The starting design is a nanobody directed at excinuclease ABC subunit C from Pseudomonadota, of which the target sequence may cover just one domain.

Target: MWYVYFLKLSSGDIYVGSTNDLKRRFSLHRAGQVLSTKARLPVELKSYVAVETKEHARELEIYFKSGSGKAVALKRLVRTSKPAE

Starting nanobody: QWQLVESGGGLVQAGGSLRLSCTASGFSVSRVGMGWYRQTAGNEREWVAFIFSFGMALYADSVKGRFTISRDNAKNTVYLQMNSLKPEDTAVYYCAANEIVGRRIKKYWGQGTPVTVSS

Here is the predicted structure of the unmutated complex.
């Protein structure tokens, strides 16, 4: 199971990432061990989407990092997906 | 190379239904994320619906529950089923395809198909 996740950074910006182990990856972000987010701590996990494959997670991540996809993600951040779905 | 042709637009009364089609050439709709946008005069294009290559769909709040995006891989076509139409849905509707090139998206657009919803 792969996860595309959305963090709110201290700057107010939304960070998009993907991982096969969301608990571990979020812990690394909070601990300042991720270069792309460590300068903007603290971070808050707002939501995530679970998909079956790494390729699908990559497609989602690339879409939500795009300008138009980021606007969509901001409007849809209220959803909480079950880890198995 | 990548080309998109929309069809199915027209005049319809409020409360009615319309089905838009977007036929693709140069790529398979089953392998590409695709979306529908709409534009009214004097405004920027507004996102309506999107379907990922693996079939997950997203909708704008203004159309959720009324519009359904789908595809027919055999016809290489993406559809927008529009039900319970309102005058506010009046716009030119555009199909778009997202080519993933490395870590960026190159977007391809169709010519647009006009939809008018009369009250």

All structures here are computed, so read every effect on binding as a prediction, not a measurement. Residues are numbered sequentially along each chain, not by an antibody scheme.

The nanobody sits against a largely helical surface. Its CDR2 supplies a cluster of hydrophobic side chains: F50 lies on target Y63, F52 on target E59, L60, Y63 and F64, and F54 on target V51, H56, E59 and L60. Binder M56 and L58 reach target V49 and F64, respectively, while binder S53 hydrogen-bonds to target E59. From CDR3, I100 and I105 rest on target I62 and nearby residues, and R103 forms a salt bridge with target E61. In the framework, W47 covers target V72, while D61 and K64 lie beside target R76.

Each mutant is compared with the baseline, the best design so far, which is initially the starting nanobody.

## Mutant 1: N98L

With N98L in CDR3, the nanobody is expected to be a weaker binder. The asparagine only grazes target Y63, whereas leucine packs against it. Binder I105 also gains contact with target S66, and binder K107 a hydrogen bond to target S68. These added contacts do not explain the decline.

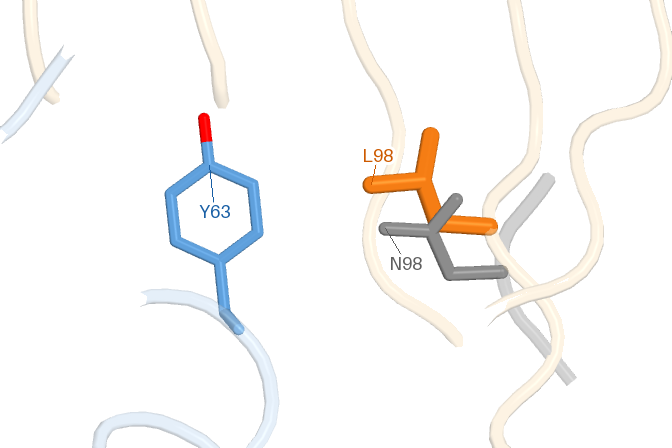
N98L beside target Y63, with the old side chain in gray, the new one in orange and the target in blue. Each close-up shows one of several predicted models, with close polar atoms joined by dashes; only those that persist from model to model count as bonds in the text.

## Mutant 2: F54Y

F54Y in CDR2 is expected to give a much weaker binder. The phenylalanine nestles among target V51, H56, E59 and L60, but the mutant cannot be placed reliably on the target. Tyrosine adds only a hydroxyl, so the site may lack either the room or a hydrogen-bond partner for it.

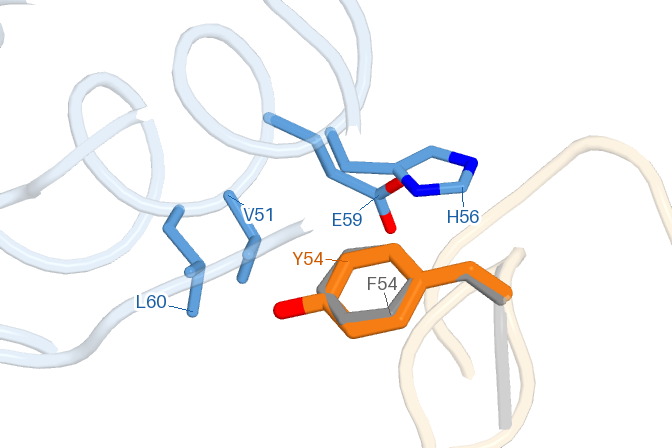
F54Y laid onto the baseline pose, with target V51, H56, E59 and L60.

## Mutant 3: A57I/K107E

The A57I/K107E mutant is expected to bind about as well as the baseline. Position 57 in CDR2 makes no consistent target contact as either alanine or isoleucine. In CDR3, glutamate replaces the lysine's glancing contact with target S68 by a hydrogen bond. Neither mutation is kept.

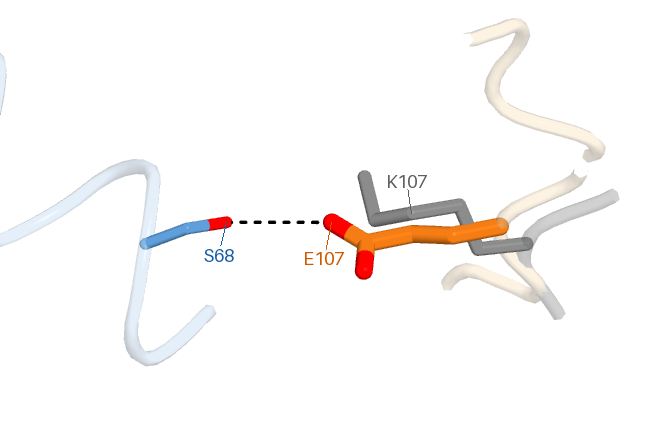
K107E beside target S68.

## Mutant 4: F54H

A much weaker binder is expected from F54H, and its binding pose is uncertain. Histidine retains a flat ring but is smaller and more polar than phenylalanine, which probably makes it a poor partner for the hydrocarbon side chains of target V51 and L60.

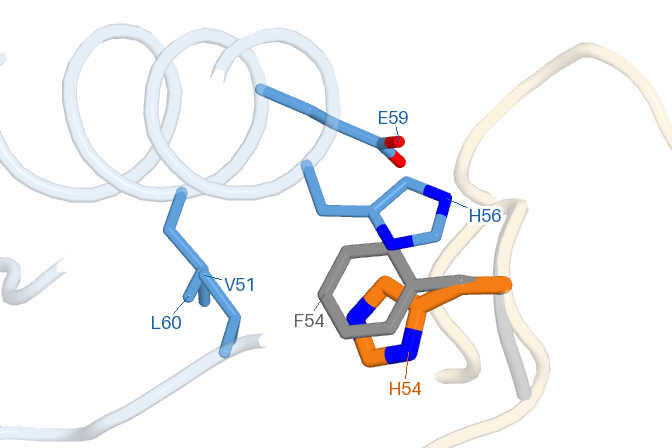
F54H superimposed on the baseline pose, with target V51, H56, E59 and L60.

## Mutant 5: I100E

I100E in CDR3 is expected to make the nanobody a far weaker binder. Isoleucine lies against target E59 and I62, while the glutamate version finds no dependable pose. A likely reason is that the mutation both removes hydrophobic packing and brings a negative charge close to target E59.

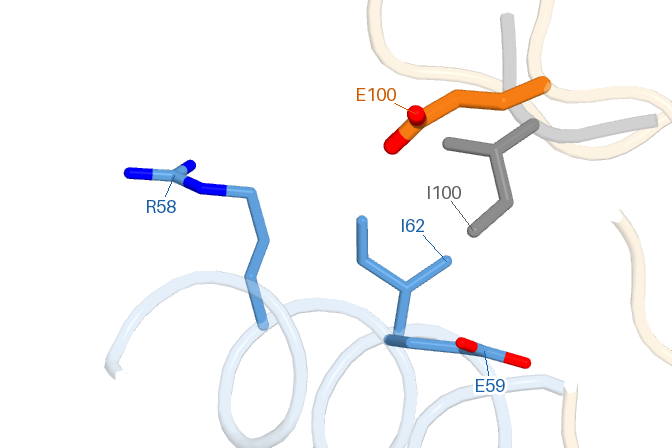
I100E laid onto the baseline pose, with target R58, E59 and I62.

## Mutant 6: S53T/N98D

Predicted binding is essentially unchanged by S53T/N98D. In CDR2, threonine preserves the serine's hydrogen bonds to target E59 and adds packing against that residue. In CDR3, aspartate brushes target Y63 as lightly as asparagine does. The pair is not carried forward.

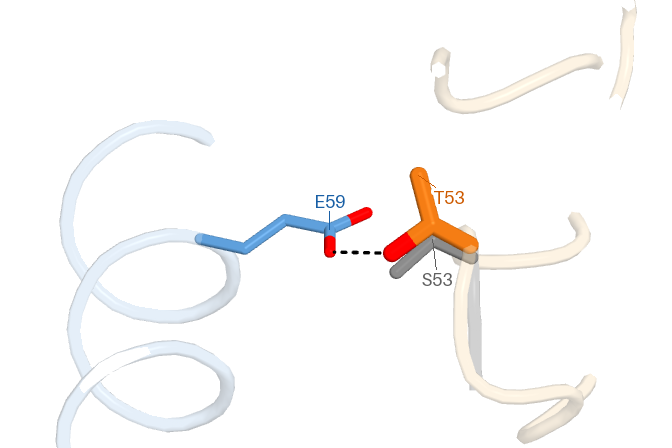
S53T beside target E59.

## Mutant 7: F54G/N98S

F54G/N98S is expected to be a much weaker binder, and no trustworthy pose emerges. Glycine removes the entire side chain that meets target V51, H56, E59 and L60, and makes the backbone more flexible. That seems more costly than altering binder N98's marginal contact with target Y63, though the two effects are not separated.

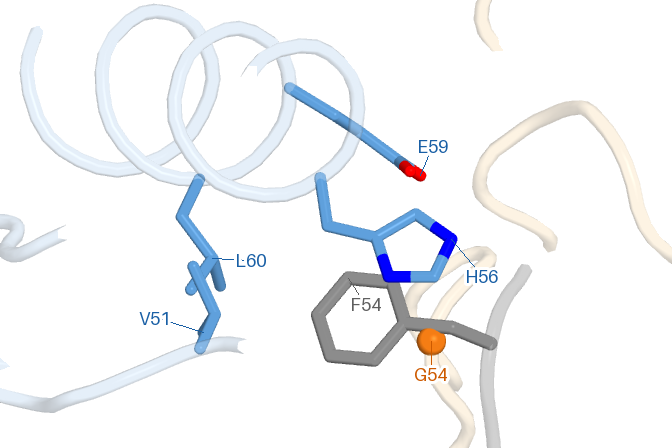
F54G with target V51, H56, E59 and L60.

## Mutant 8: F52I/Y59F

The CDR2 pair F52I/Y59F is expected to yield a far weaker binder, whose placement is unresolved. Binder F52 spreads its ring across target E59, L60, Y63 and F64, a surface that branched isoleucine may fail to cover. Binder Y59 only skims target R76, but the loss of its hydroxyl could also contribute.

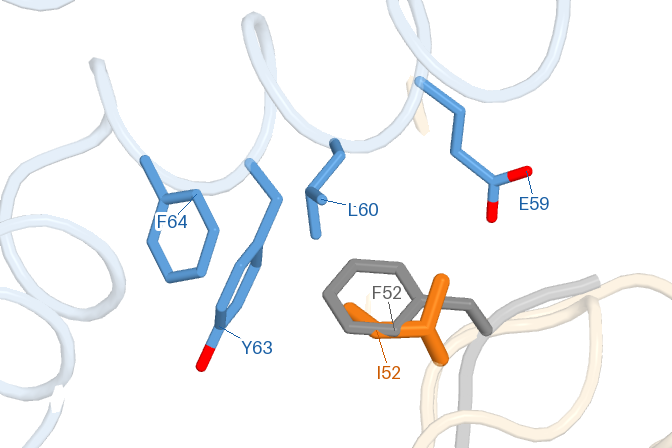
F52I with target E59, L60, Y63 and F64.

## Mutant 9: F54L/G102D

With F54L/G102D, the expectation is a much weaker binder, and the modeled pose is unreliable. Leucine is hydrophobic but lacks the broad ring that phenylalanine sets against target V51, H56, E59 and L60. In CDR3, aspartate adds bulk and charge where glycine lightly touches target I62. Either mutation could be responsible.

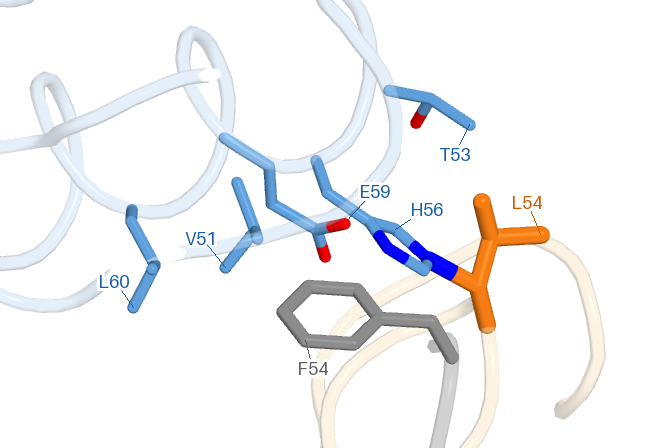
F54L with target V51, T53, H56, E59 and L60.

## Mutant 10: K107E

On its own, K107E is expected to make neither a stronger nor a weaker binder. The hydrogen bond to target S68 appears again, binder W47 gains packing on target R76, and binder R103 no longer sits near the like charge of target K65. These changes look favorable, but an exposed hydrogen bond often just replaces one made with water. The baseline keeps its lysine.

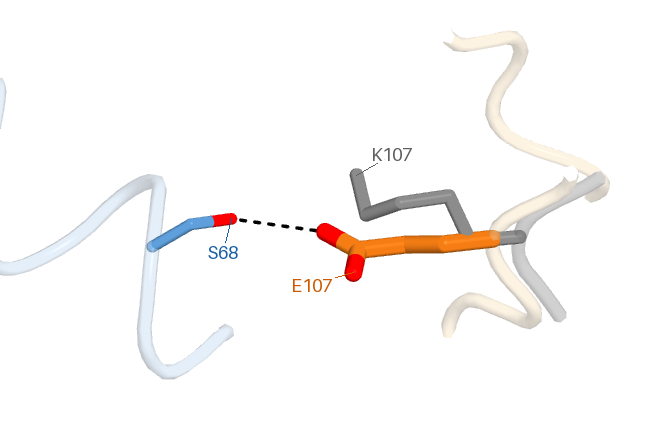
K107E next to target S68.

## Mutant 11: F54T/G102D

F54T/G102D is expected to be a far weaker binder, with no well-defined pose. Small, polar threonine seems unlikely to replace the ring's packing on target V51 and L60. Aspartate again replaces the glycine near target I62, so the loss cannot be assigned to one position.

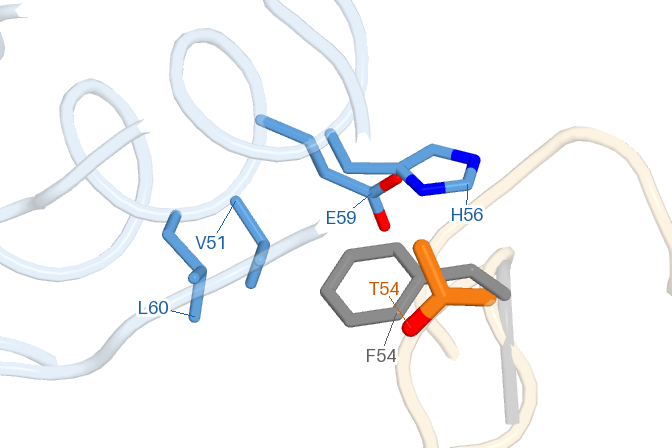
F54T superimposed on the baseline pose, with target V51, H56, E59 and L60.

## Mutant 12: F50V/R103Y

F50V/R103Y is expected to be a stronger binder and becomes the baseline. In CDR3, the arginine pairs with target E61 but also lies near the positive charges of target R58 and K65. Neutral tyrosine gives up both the attraction and the repulsion, and only grazes target I62. Relief from that repulsion may outweigh the lost salt bridge.

In CDR2, valine touches target Y63 more lightly than phenylalanine does, while binder N98 now packs against that tyrosine, perhaps because the smaller side chain lets the interface settle differently. Binder W47 also reaches target R76, and binder D61 shifts its salt bridge from target R76 to R79. Neither mutation is tested alone, so the credit belongs to the pair.

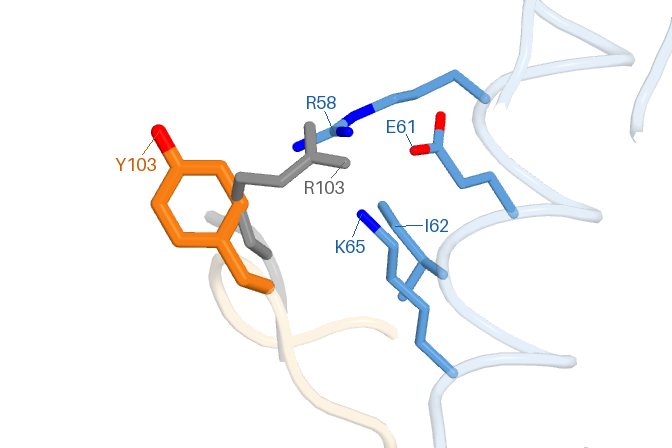
R103Y with target R58, E61, I62 and K65.

## Mutant 13: S53T

Adding S53T is expected to produce a stronger binder, and the baseline becomes F50V/S53T/R103Y. Threonine keeps the hydrogen bonds to target E59 and, with its extra methyl group, also packs against it. The salt bridge from binder D61 to target R79 is lost.

The added packing plausibly explains the gain. The same packing brings no net benefit in S53T/N98D, so either N98D offsets it there or its value depends on F50V/R103Y.

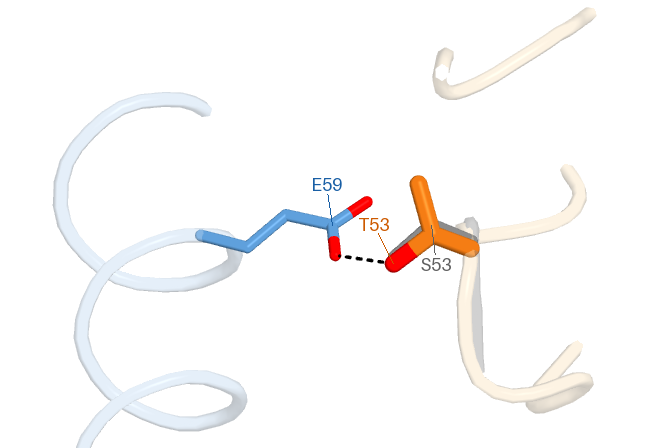
S53T next to target E59.

## Mutant 14: F52R/F54T

A much weaker binder is expected from F52R/F54T, which has no credible pose. The two CDR2 rings together cover target V51, H56, E59, L60 and Y63. Replacing them with a charged side chain and a small polar one probably dismantles the hydrophobic center of the interface.

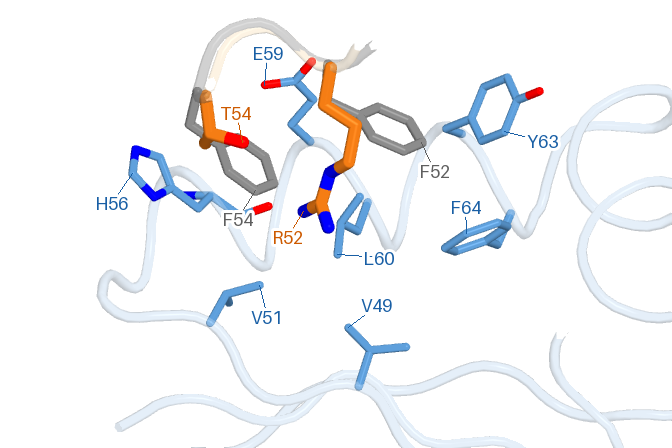
F52R/F54T laid onto the baseline pose, with target V49, V51, H56, E59, L60, Y63 and F64.

## Mutant 15: N98L

On the current baseline, N98L is expected to give a far weaker binder, a larger drop than in the starting design. Asparagine already packs against target Y63 here, and leucine does the same, so the contacts leave the loss unexplained.

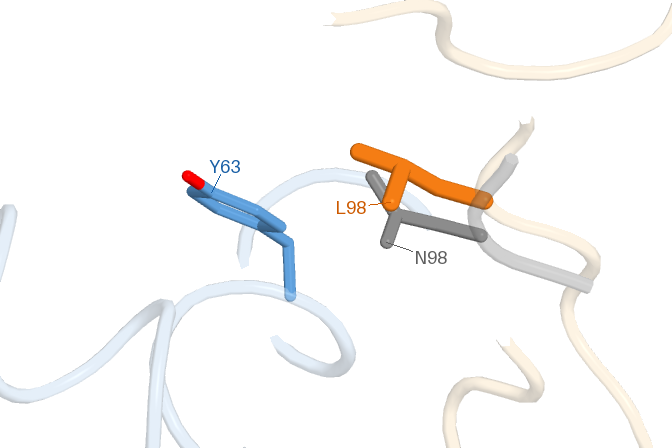
N98L next to target Y63.

## Mutant 16: K107Y

The K107Y nanobody is expected to be a much weaker binder. In this baseline the lysine hydrogen-bonds to target S68, whereas tyrosine merely brushes target S66 and S68. Binder W47 also loses its packing on target R76, and binder I105 its packing on target S66. The rigid ring may disturb the fit in a way that flexible lysine and glutamate do not.

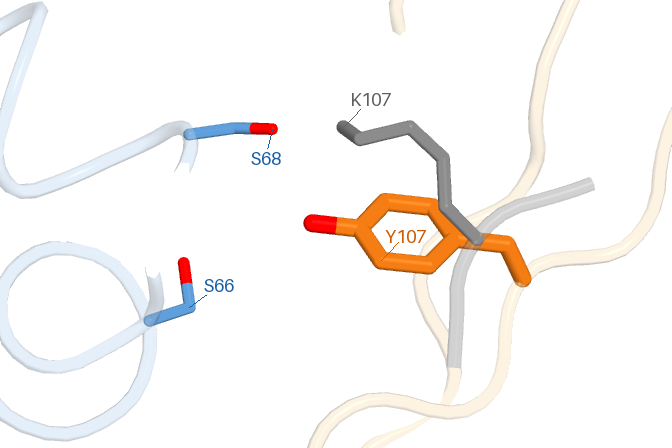
K107Y with target S66 and S68.

## Mutant 17: S28T/I105A

S28T/I105A is expected to be a weaker binder. Position 28 in CDR1 has no lasting target contact before or after. In CDR3, isoleucine rests on target I62, Y63 and S66, while alanine keeps only faint contact with I62 and S66. Lost packing is the likelier cause, although I105A is not tested alone.

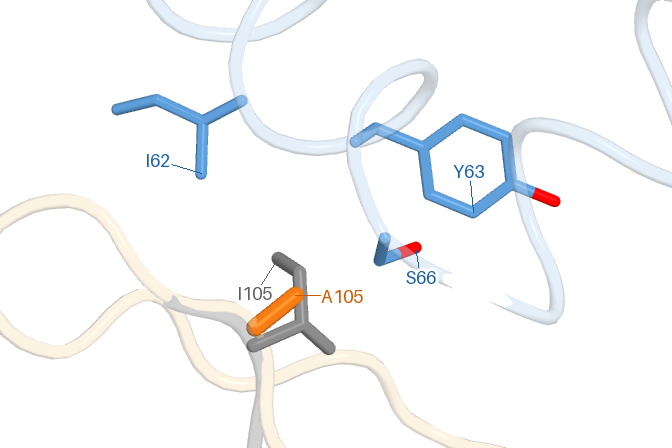
I105A with target I62, Y63 and S66.

## The resulting design

The best design overall carries F50V/S53T/R103Y. It is expected to be a much stronger binder than the starting nanobody, and its interface is modeled with confidence.

Final nanobody: QWQLVESGGGLVQAGGSLRLSCTASGFSVSRVGMGWYRQTAGNEREWVAVIFTFGMALYADSVKGRFTISRDNAKNTVYLQMNSLKPEDTAVYYCAANEIVGYRIKKYWGQGTPVTVSS

In the final model, binder V50 packs on target Y63 and binder D61 pairs with target R76 again, so the earlier shifts in these contacts deserve caution. Backbone hydrogen bonds also link binder Y59 to target R76 and binder G102 to target R58.

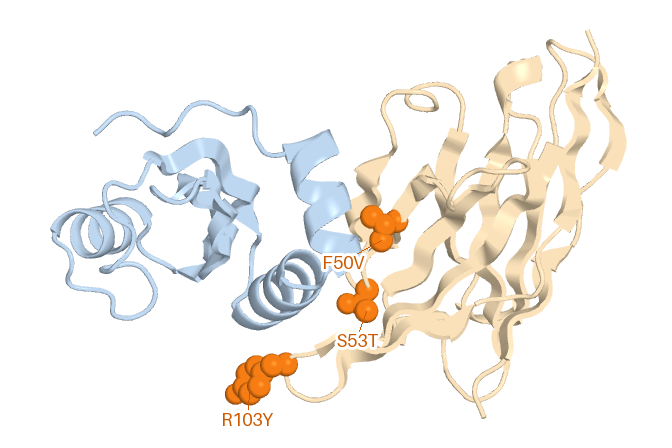
The whole final complex, with the target in pale blue, the binder in pale orange and the side chains that differ from the start as orange spheres.

## What the target wants

The predictions favor close hydrophobic packing along the target helix from H56 to F64. On the binder, the clearest preference is for phenylalanine at 54, where even tyrosine and histidine fare badly. The results also support isoleucine at 100 and, less directly because they come from paired mutations, phenylalanine at 52 and isoleucine at 105.

Around this core, the predictions favor threonine at binder position 53, which both hydrogen-bonds to and packs against target E59, in combination with a smaller valine at 50 and a neutral tyrosine at 103. Asparagine suits binder position 98, and a flexible polar side chain able to reach target S68 suits 107.

They argue against shrinking the binder's central rings or making them polar, and against glutamate at 100, leucine at 98 or tyrosine at 107. Extra contacts alone are a poor guide, since several mutants gain them with no improvement in predicted binding.